# Fitting a minibinder to an AMP-dependent synthetase and ligase

The starting design is a helical minibinder of 82 residues with no reliably predicted position on its target, an AMP-dependent synthetase and ligase (the sequence shown may be one domain of it).

Target: MKPIEIHREQPAQHEAMIQLYLDPTLDWFRGHFPVQPLLPGVAQIDWVMHYAQTLLAPGWSFSSIEMVKFQFPLQPGNTLLLKINWDEKKHLLTFRYDLDTHNGSEGQTASQGKIKLCR

Starting design: MKSPDEILAELFLNATKKYGKLASEFTEALGNLLYGGPVSEEEVDKIIERMKKKFPDDKEMKKKLKLFKKAYEKKEKEKKSQ

Structure prediction before any mutation:
């Protein structure tokens, strides 16, 4: 289950930036929660791994979550900017999801974290 | 009747809307607890104490902190039940 990708950039071999739209029909919103749909944390981690393994760290696998903060709720219709950095020497992905404010002003960070990979 | 996770989801949305970054420690704990991240009882109690000090005359914050503690306790009980 993937969001709608609006745009992607890879400004360096170890850096990716992806703009994502949370289509209200995403199955991740079903049952989480019926009264108040919120994007689960597992979906956020899954998308980081997908883009990291595709763009930054092919051949590397998930090992552990070293740190994660879920700071702001993500709702249907939100647009996100996902930034991922791969440090191969440390075996460490870092990521941050920001709400895309559209006007370029101060964006709200929704979540961030560090994922250890292994090969 | 709202489940602990529905209570936490409402708290997460309402606290971030009302307080923003001023209560980031609390909203982060709400998000982590909602999504199954580790939050110890010691961390919960320290966050509650700090938020009461930061917002001492805020009755709405006091209500949110009570619901936070209650939801935490319900989630811990569910982990221990058969």
């Amino acid at each position: 289950m993937k969001p709608i990708e609006i745009h992607r950039e890879q400004p360096a071999q170890h850096e990716a930036m992806i703009q994502l739209y949370l289509d209200p029909t995403l199955d991740w919103f079903r049952g989480h929660f019926p009264v108040q749909p919120l994007l689960p944390g597992v979906a956020q981690i899954d998308w980081v791994m997908h883009y990291a393994q595709t763009l930054l760290a092919p051949g590397w696998s998930f090992s552990s979550i070293e740190m994660v903060k879920f700071q702001f709720p993500l709702q249907p219709g939100n647009t996100l900017l996902l930034k991922i950095n791969w440090d191969e020497k440390k075996h460490l992905l870092t990521f941050r999801y920001d709400l895309d404010t559209h006007n370029g002003s101060e964006g709200q960070t929704a979540s961030q974290g560090k994922i250890k990979l292994c090969r | 009747m709202k489940s602990p996770d529905e209570i936490l989801a409402e708290l997460f949305l309402n606290a971030t809307k009302k307080y923003g970054k001023l209560a980031s420690e609390f909203t982060e704990a709400l998000g982590n607890l909602l999504y199954g991240g580790p939050v110890s009882e010691e961390e919960v109690d320290k966050i509650i104490e700090r938020m009461k000090k930061k917002f001492p005359d805020d009755k709405e914050m006091k209500k949110k902190l009570k619901l936070f503690k209650k939801a935490y306790e319900k989630k811990e009980k569910e982990k221990k039940s058969q």

Every structure and binding outcome here is computed, and none is measured. Each variant mutates the binder and is compared with the baseline, the best design so far.

## 1. F12Y and L13Y

Binder Phe12 and Leu13, in helix 1, have no dependable contacts. What is the expected effect of making both tyrosine?

Binding is expected to diminish, so the starting design stays. The variant also lacks a settled pose, leaving no contacts to explain the loss or separate the two mutations.

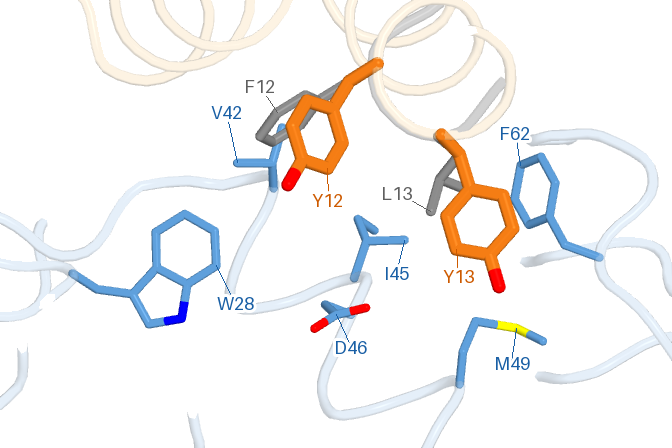
F12Y and L13Y near target Trp28, Val42, Ile45 and Phe62, with the old binder laid onto the new pose (old side chains gray, new ones orange, target residues blue). These views use one predicted model apiece and draw its polar contacts as dashes; the text goes by what most predictions agree on, which may be fewer bonds.

## 2. L13V

Binder Leu13, still without a defined partner, becomes the shorter valine. Keep or toss?

Keep: predicted binding improves greatly, and this becomes the baseline. The binder now docks, with Val13 against target Gln36, Leu38, Pro73 and Gln75. A compact hydrophobic group probably fits where a longer one prevents helix 1 from seating.

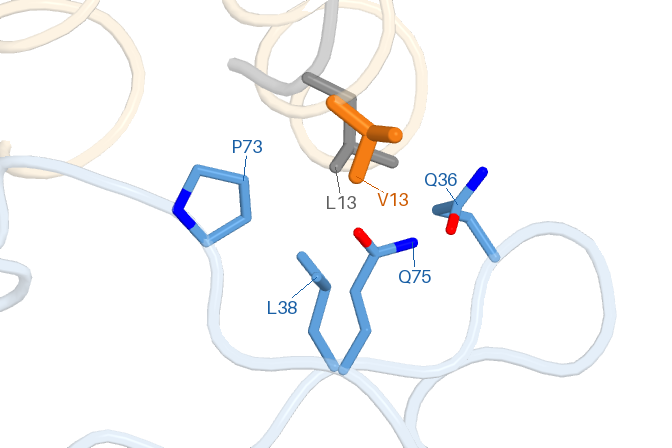
L13V among target Gln36, Leu38, Pro73 and Gln75.

## 3. E10N and Y35N

Binder Glu10, in helix 1, rests on target Val35. Binder Tyr35, in helix 2, hydrogen-bonds to the backbone of target Leu39 and contacts Pro40, Gly41 and Phe70. How would affinity compare with asparagine at both positions?

Predicted affinity is roughly unchanged, and the baseline stays. Asn10 only grazes target Gln36, while Asn35 contacts target Gly41 and Phe70 and hydrogen-bonds to the Gly41 backbone. One backbone bond may substitute for the other.

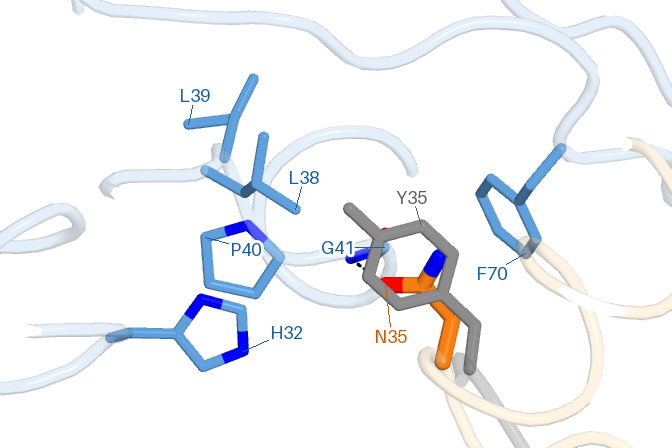
Y35N beside target Leu39, Pro40, Gly41 and Phe70.

## 4. A9I

Binder Ala9, in helix 1, nestles against target Phe33, Gln36 and Leu38. Does isoleucine here favor binding or disfavor it?

It strongly disfavors predicted binding, and the binder loses its defined position. A space that suits a methyl group seems too tight for a branched side chain.

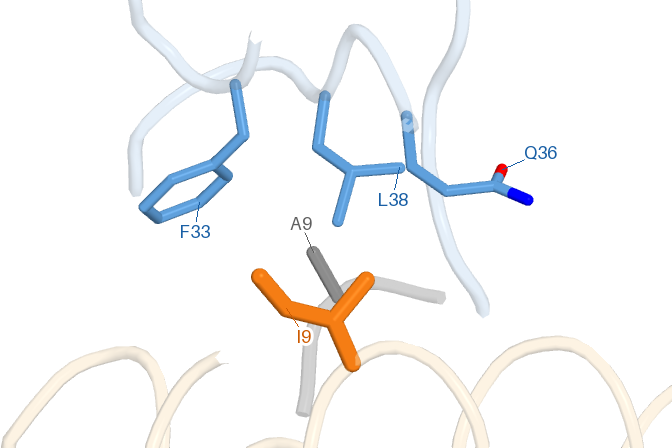
A9I beside target Phe33, Gln36 and Leu38.

## 5. A9Q and K21E

Binder Ala9, against target Phe33, Gln36 and Leu38, becomes glutamine. Binder Lys21, in helix 2 and just brushing target Gln108, becomes glutamate. What is the verdict?

The pair is predicted to be highly detrimental, with no reliable docking. Crowding at position 9 is plausible, but the charge reversal could also contribute.

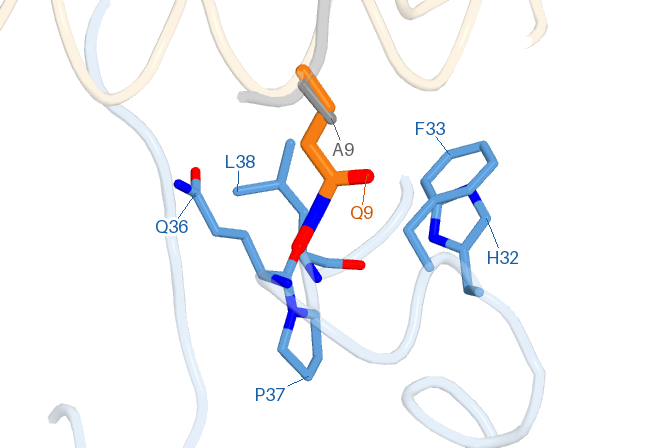
A9Q near target His32, Phe33, Gln36 and Leu38.

## 6. E10F and F12M

Binder Glu10 touches target Val35, and binder Phe12 lies against target Gln71, Phe72 and Pro73. What should phenylalanine at 10 and methionine at 12 do to binding?

They are expected to weaken it sharply, and no dependable pose remains. Losing the flat ring at 12 or replacing a charge with bulk at 10 could each be responsible.

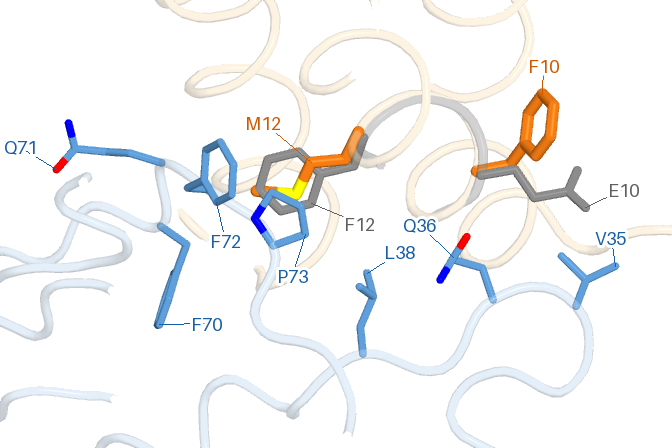
E10F and F12M near target Val35, Gln71, Phe72 and Pro73.

## 7. E6Y

Binder Glu6, early in helix 1, contacts target Phe33 and Val35. Is tyrosine here one to keep or toss?

Toss: modelled binding is far worse. Tyr6 retains both partners, but binder Ala9 loses target Leu38 and binder Glu10 loses target Val35. The ring may nudge the helix, or the missing charge may matter.

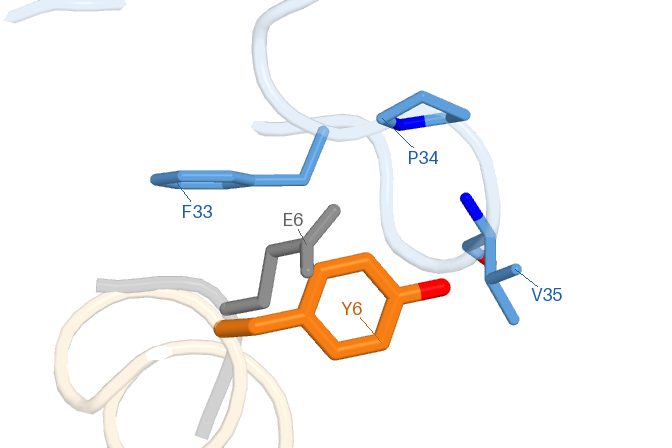
E6Y beside target Phe33, Pro34 and Val35.

## 8. G31L

Binder Gly31, in helix 2, makes only glancing contact with target Phe70. Imagine leucine in its place: how would affinity compare?

Predicted affinity is much lower, and the binder's placement becomes uncertain. Having no side chain probably lets glycine bring the helix close to the target, an approach leucine would obstruct.

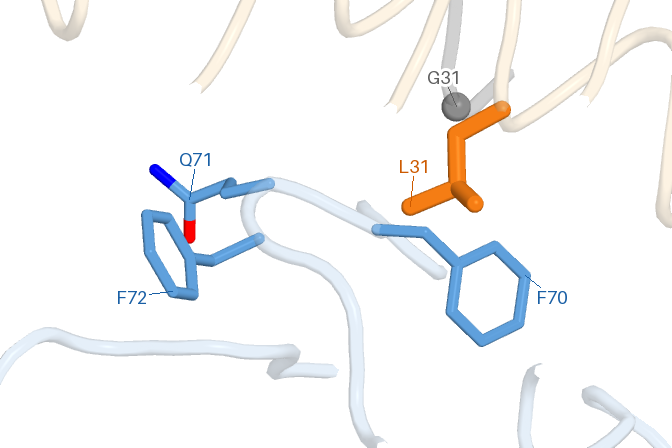
G31L near target Phe70, Gln71 and Phe72.

## 9. A9L and K21N

Binder Ala9 contacts target Phe33, Gln36 and Leu38, while binder Lys21 skims target Gln108. Do leucine at 9 and asparagine at 21 favor binding or disfavor it?

They are predicted to disfavor it heavily, leaving no settled pose. Neither mutation is isolated, but every enlargement of Ala9 so far accompanies a loss of docking, suggesting a size limit.

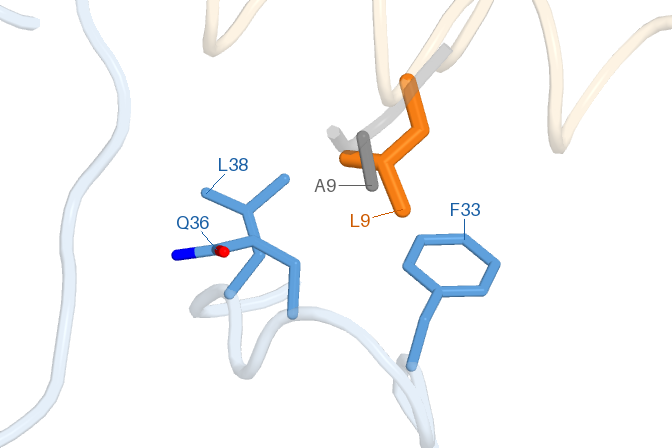
A9L beside target Phe33, Gln36 and Leu38.

## 10. E6L

Binder Glu6, resting on target Phe33 and Val35, becomes leucine. What is the verdict?

It is very detrimental to computed binding. Leu6 keeps only target Val35, and binder Ala9 and Glu10 again lose target Leu38 and Val35, respectively. Hydrophobic neighbors apparently do not make this a site for a hydrophobic residue.

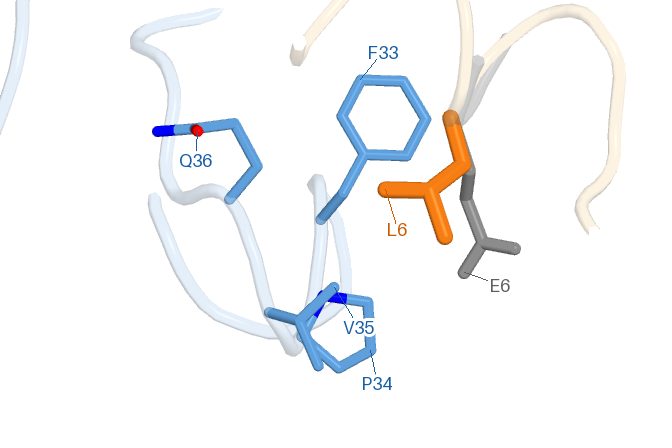
E6L near target Phe33, Pro34, Val35 and Gln36.

## 11. E6D

Aspartate shortens binder Glu6, the neighbor of target Phe33 and Val35, by one carbon. What is the expected effect?

Essentially none is expected, and the baseline stays. Asp6 touches only target Val35, and binder Ala9 loses target Leu38, so those changes alone cannot explain E6L. Binder Glu10 keeps its contact this time. An acidic side chain at 6 seems to matter more than its exact reach.

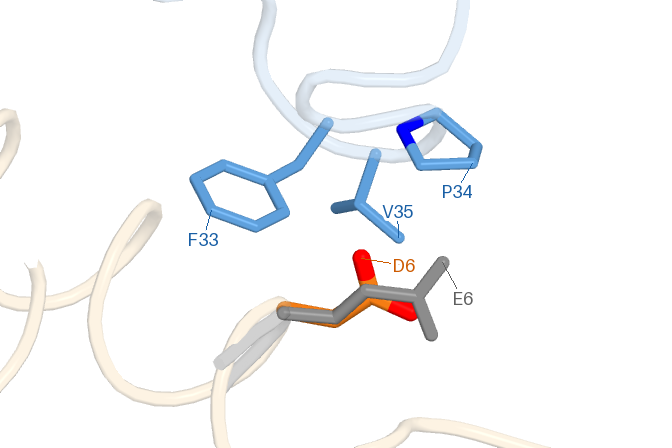
E6D beside target Phe33, Pro34 and Val35.

## 12. T16I

Binder Thr16, in helix 1, sits against target Phe72 and Pro73. Should isoleucine here be kept or tossed?

Toss it, because predicted binding worsens. Ile16 has the same partners, while binder Val13 loses target Leu38. The extra bulk or missing hydroxyl may alter the seating, though the contacts do not settle the cause.

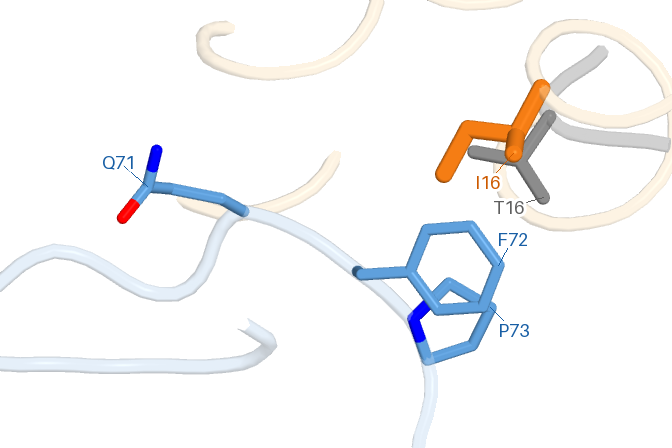
T16I beside target Gln71, Phe72 and Pro73.

## 13. N32Y

Binder Asn32, in helix 2, lightly touches target Lys69 and Phe70. How would a version with tyrosine here compare?

Its modelled affinity is lower. Tyr32 merely grazes target Phe70; binder Glu28 gains a hydrogen bond to target Gln71, and binder Val13 loses target Leu38. The ring seems to add bulk without finding a surface to cover.

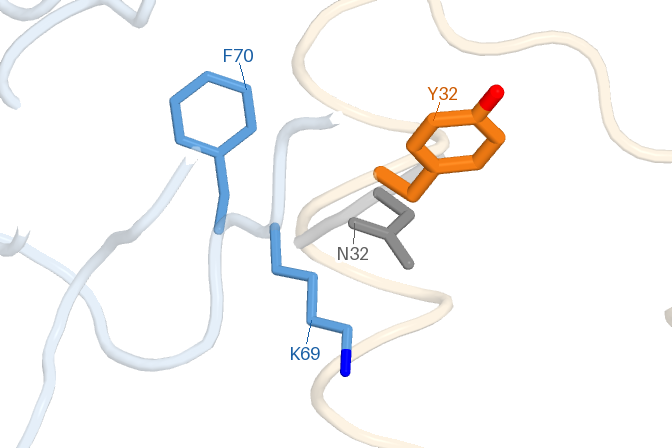
N32Y near target Lys69 and Phe70.

## 14. K21Y

Binder Lys21 only just reaches target Gln108. Does tyrosine here favor binding or disfavor it?

It disfavors predicted binding. Tyr21 makes no consistent contact with the target. So faint a lost contact explains little, which hints that lysine's positive charge is useful.

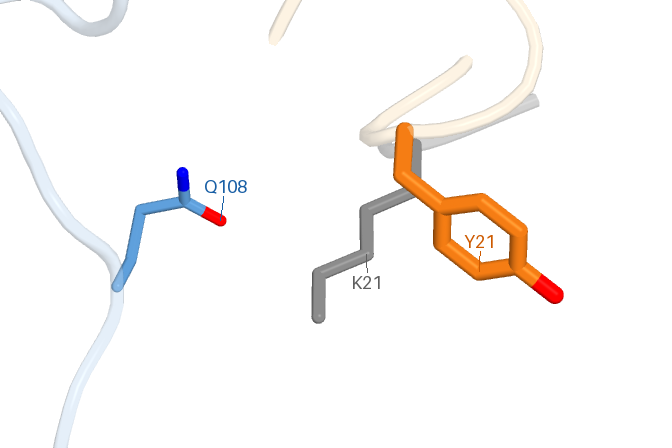
K21Y with target Gln108.

## 15. F12W

Binder Phe12, lying against target Gln71, Phe72 and Pro73, becomes tryptophan. What is the verdict?

It is highly beneficial to predicted binding and joins L13V in the baseline. Trp12 keeps those partners and adds target Leu38 and Phe70. Binder Tyr35 gains target His32, although binder Val13 loses Leu38. The broader indole ring probably bridges two stretches of the target that phenylalanine cannot span.

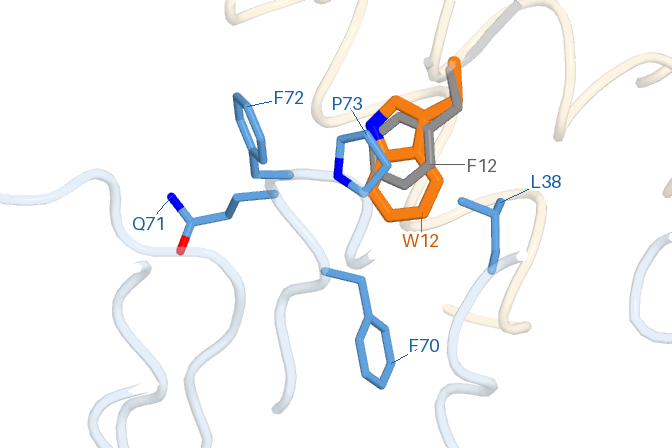
F12W among target Leu38, Phe70, Gln71, Phe72 and Pro73.

## 16. G37A and K70E

Neither binder Gly37, in a loop, nor binder Lys70, in helix 4, consistently touches the target. What is expected of alanine at 37 and glutamate at 70?

They are expected to enhance binding, and both enter the baseline. Ala37 meets target Val68, while Glu70 has no regular partner. The new methyl contact is a plausible cause, but a stiffer loop or the altered charge could contribute, and neither mutation is tested alone.

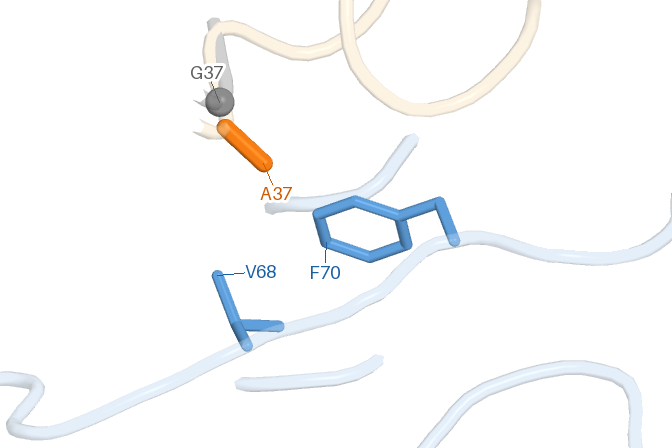
G37A near target Val68 and Phe70.

## 17. W12F

Binder Trp12 covers target Leu38 and Phe70 through Pro73. Is a return to phenylalanine one to keep or toss?

Toss: computed binding worsens, so Trp12 stays. Phe12 gives up target Leu38 and Phe70. Binder Glu6, Val13 and Glu28 pick up target Val35, Leu38 and Lys69, respectively, but these scattered gains apparently cannot replace the larger ring.

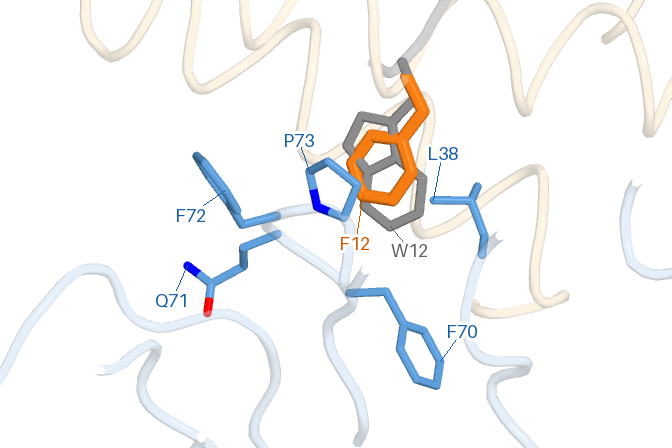
W12F among target Leu38, Phe70, Gln71, Phe72 and Pro73.

## The best design and what the target wants

The best design is variant 16, carrying F12W, L13V, G37A and K70E. It has a confidently modelled interface and is predicted to bind far better than the start.

Final design: MKSPDEILAELWVNATKKYGKLASEFTEALGNLLYGAPVSEEEVDKIIERMKKKFPDDKEMKKKLKLFKEAYEKKEKEKKSQ

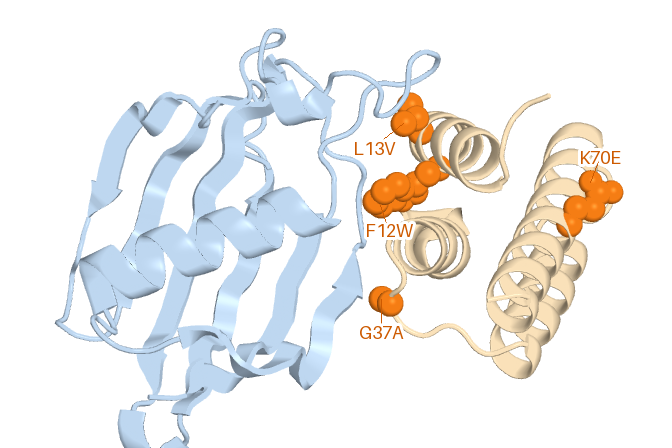
The final complex, with the target pale blue, the binder pale orange and side chains that differ from the start as orange spheres.

The predictions favor a helix 1 whose side chains are closely matched in size to the target surface. That means a broad aromatic Trp12 across target Leu38 and Phe70 through Pro73, a compact Val13 against target Gln36, Pro73 and Gln75, and a tiny Ala9 beside target Phe33 and Gln36. Flanking these, they favor an acidic residue at binder position 6 and threonine at 16.

Helix 2 adds polar contacts in the final model. Binder Lys21 forms a salt bridge with target Glu106, binder Glu28 hydrogen-bonds to target Gln71, and binder Asn32 and Tyr35 bond to the backbones of target Phe70 and Leu39, respectively. Just beyond, binder Ala37 reaches target Val68, though its predicted benefit is known only together with Glu70.

The predictions argue against enlarging binder Ala9 or Gly31, and against leucine at 13, leucine or tyrosine at 6, isoleucine at 16, and tyrosine at 21 or 32. They favor concentrating bulk at position 12 and keeping its neighbors on the binding face small.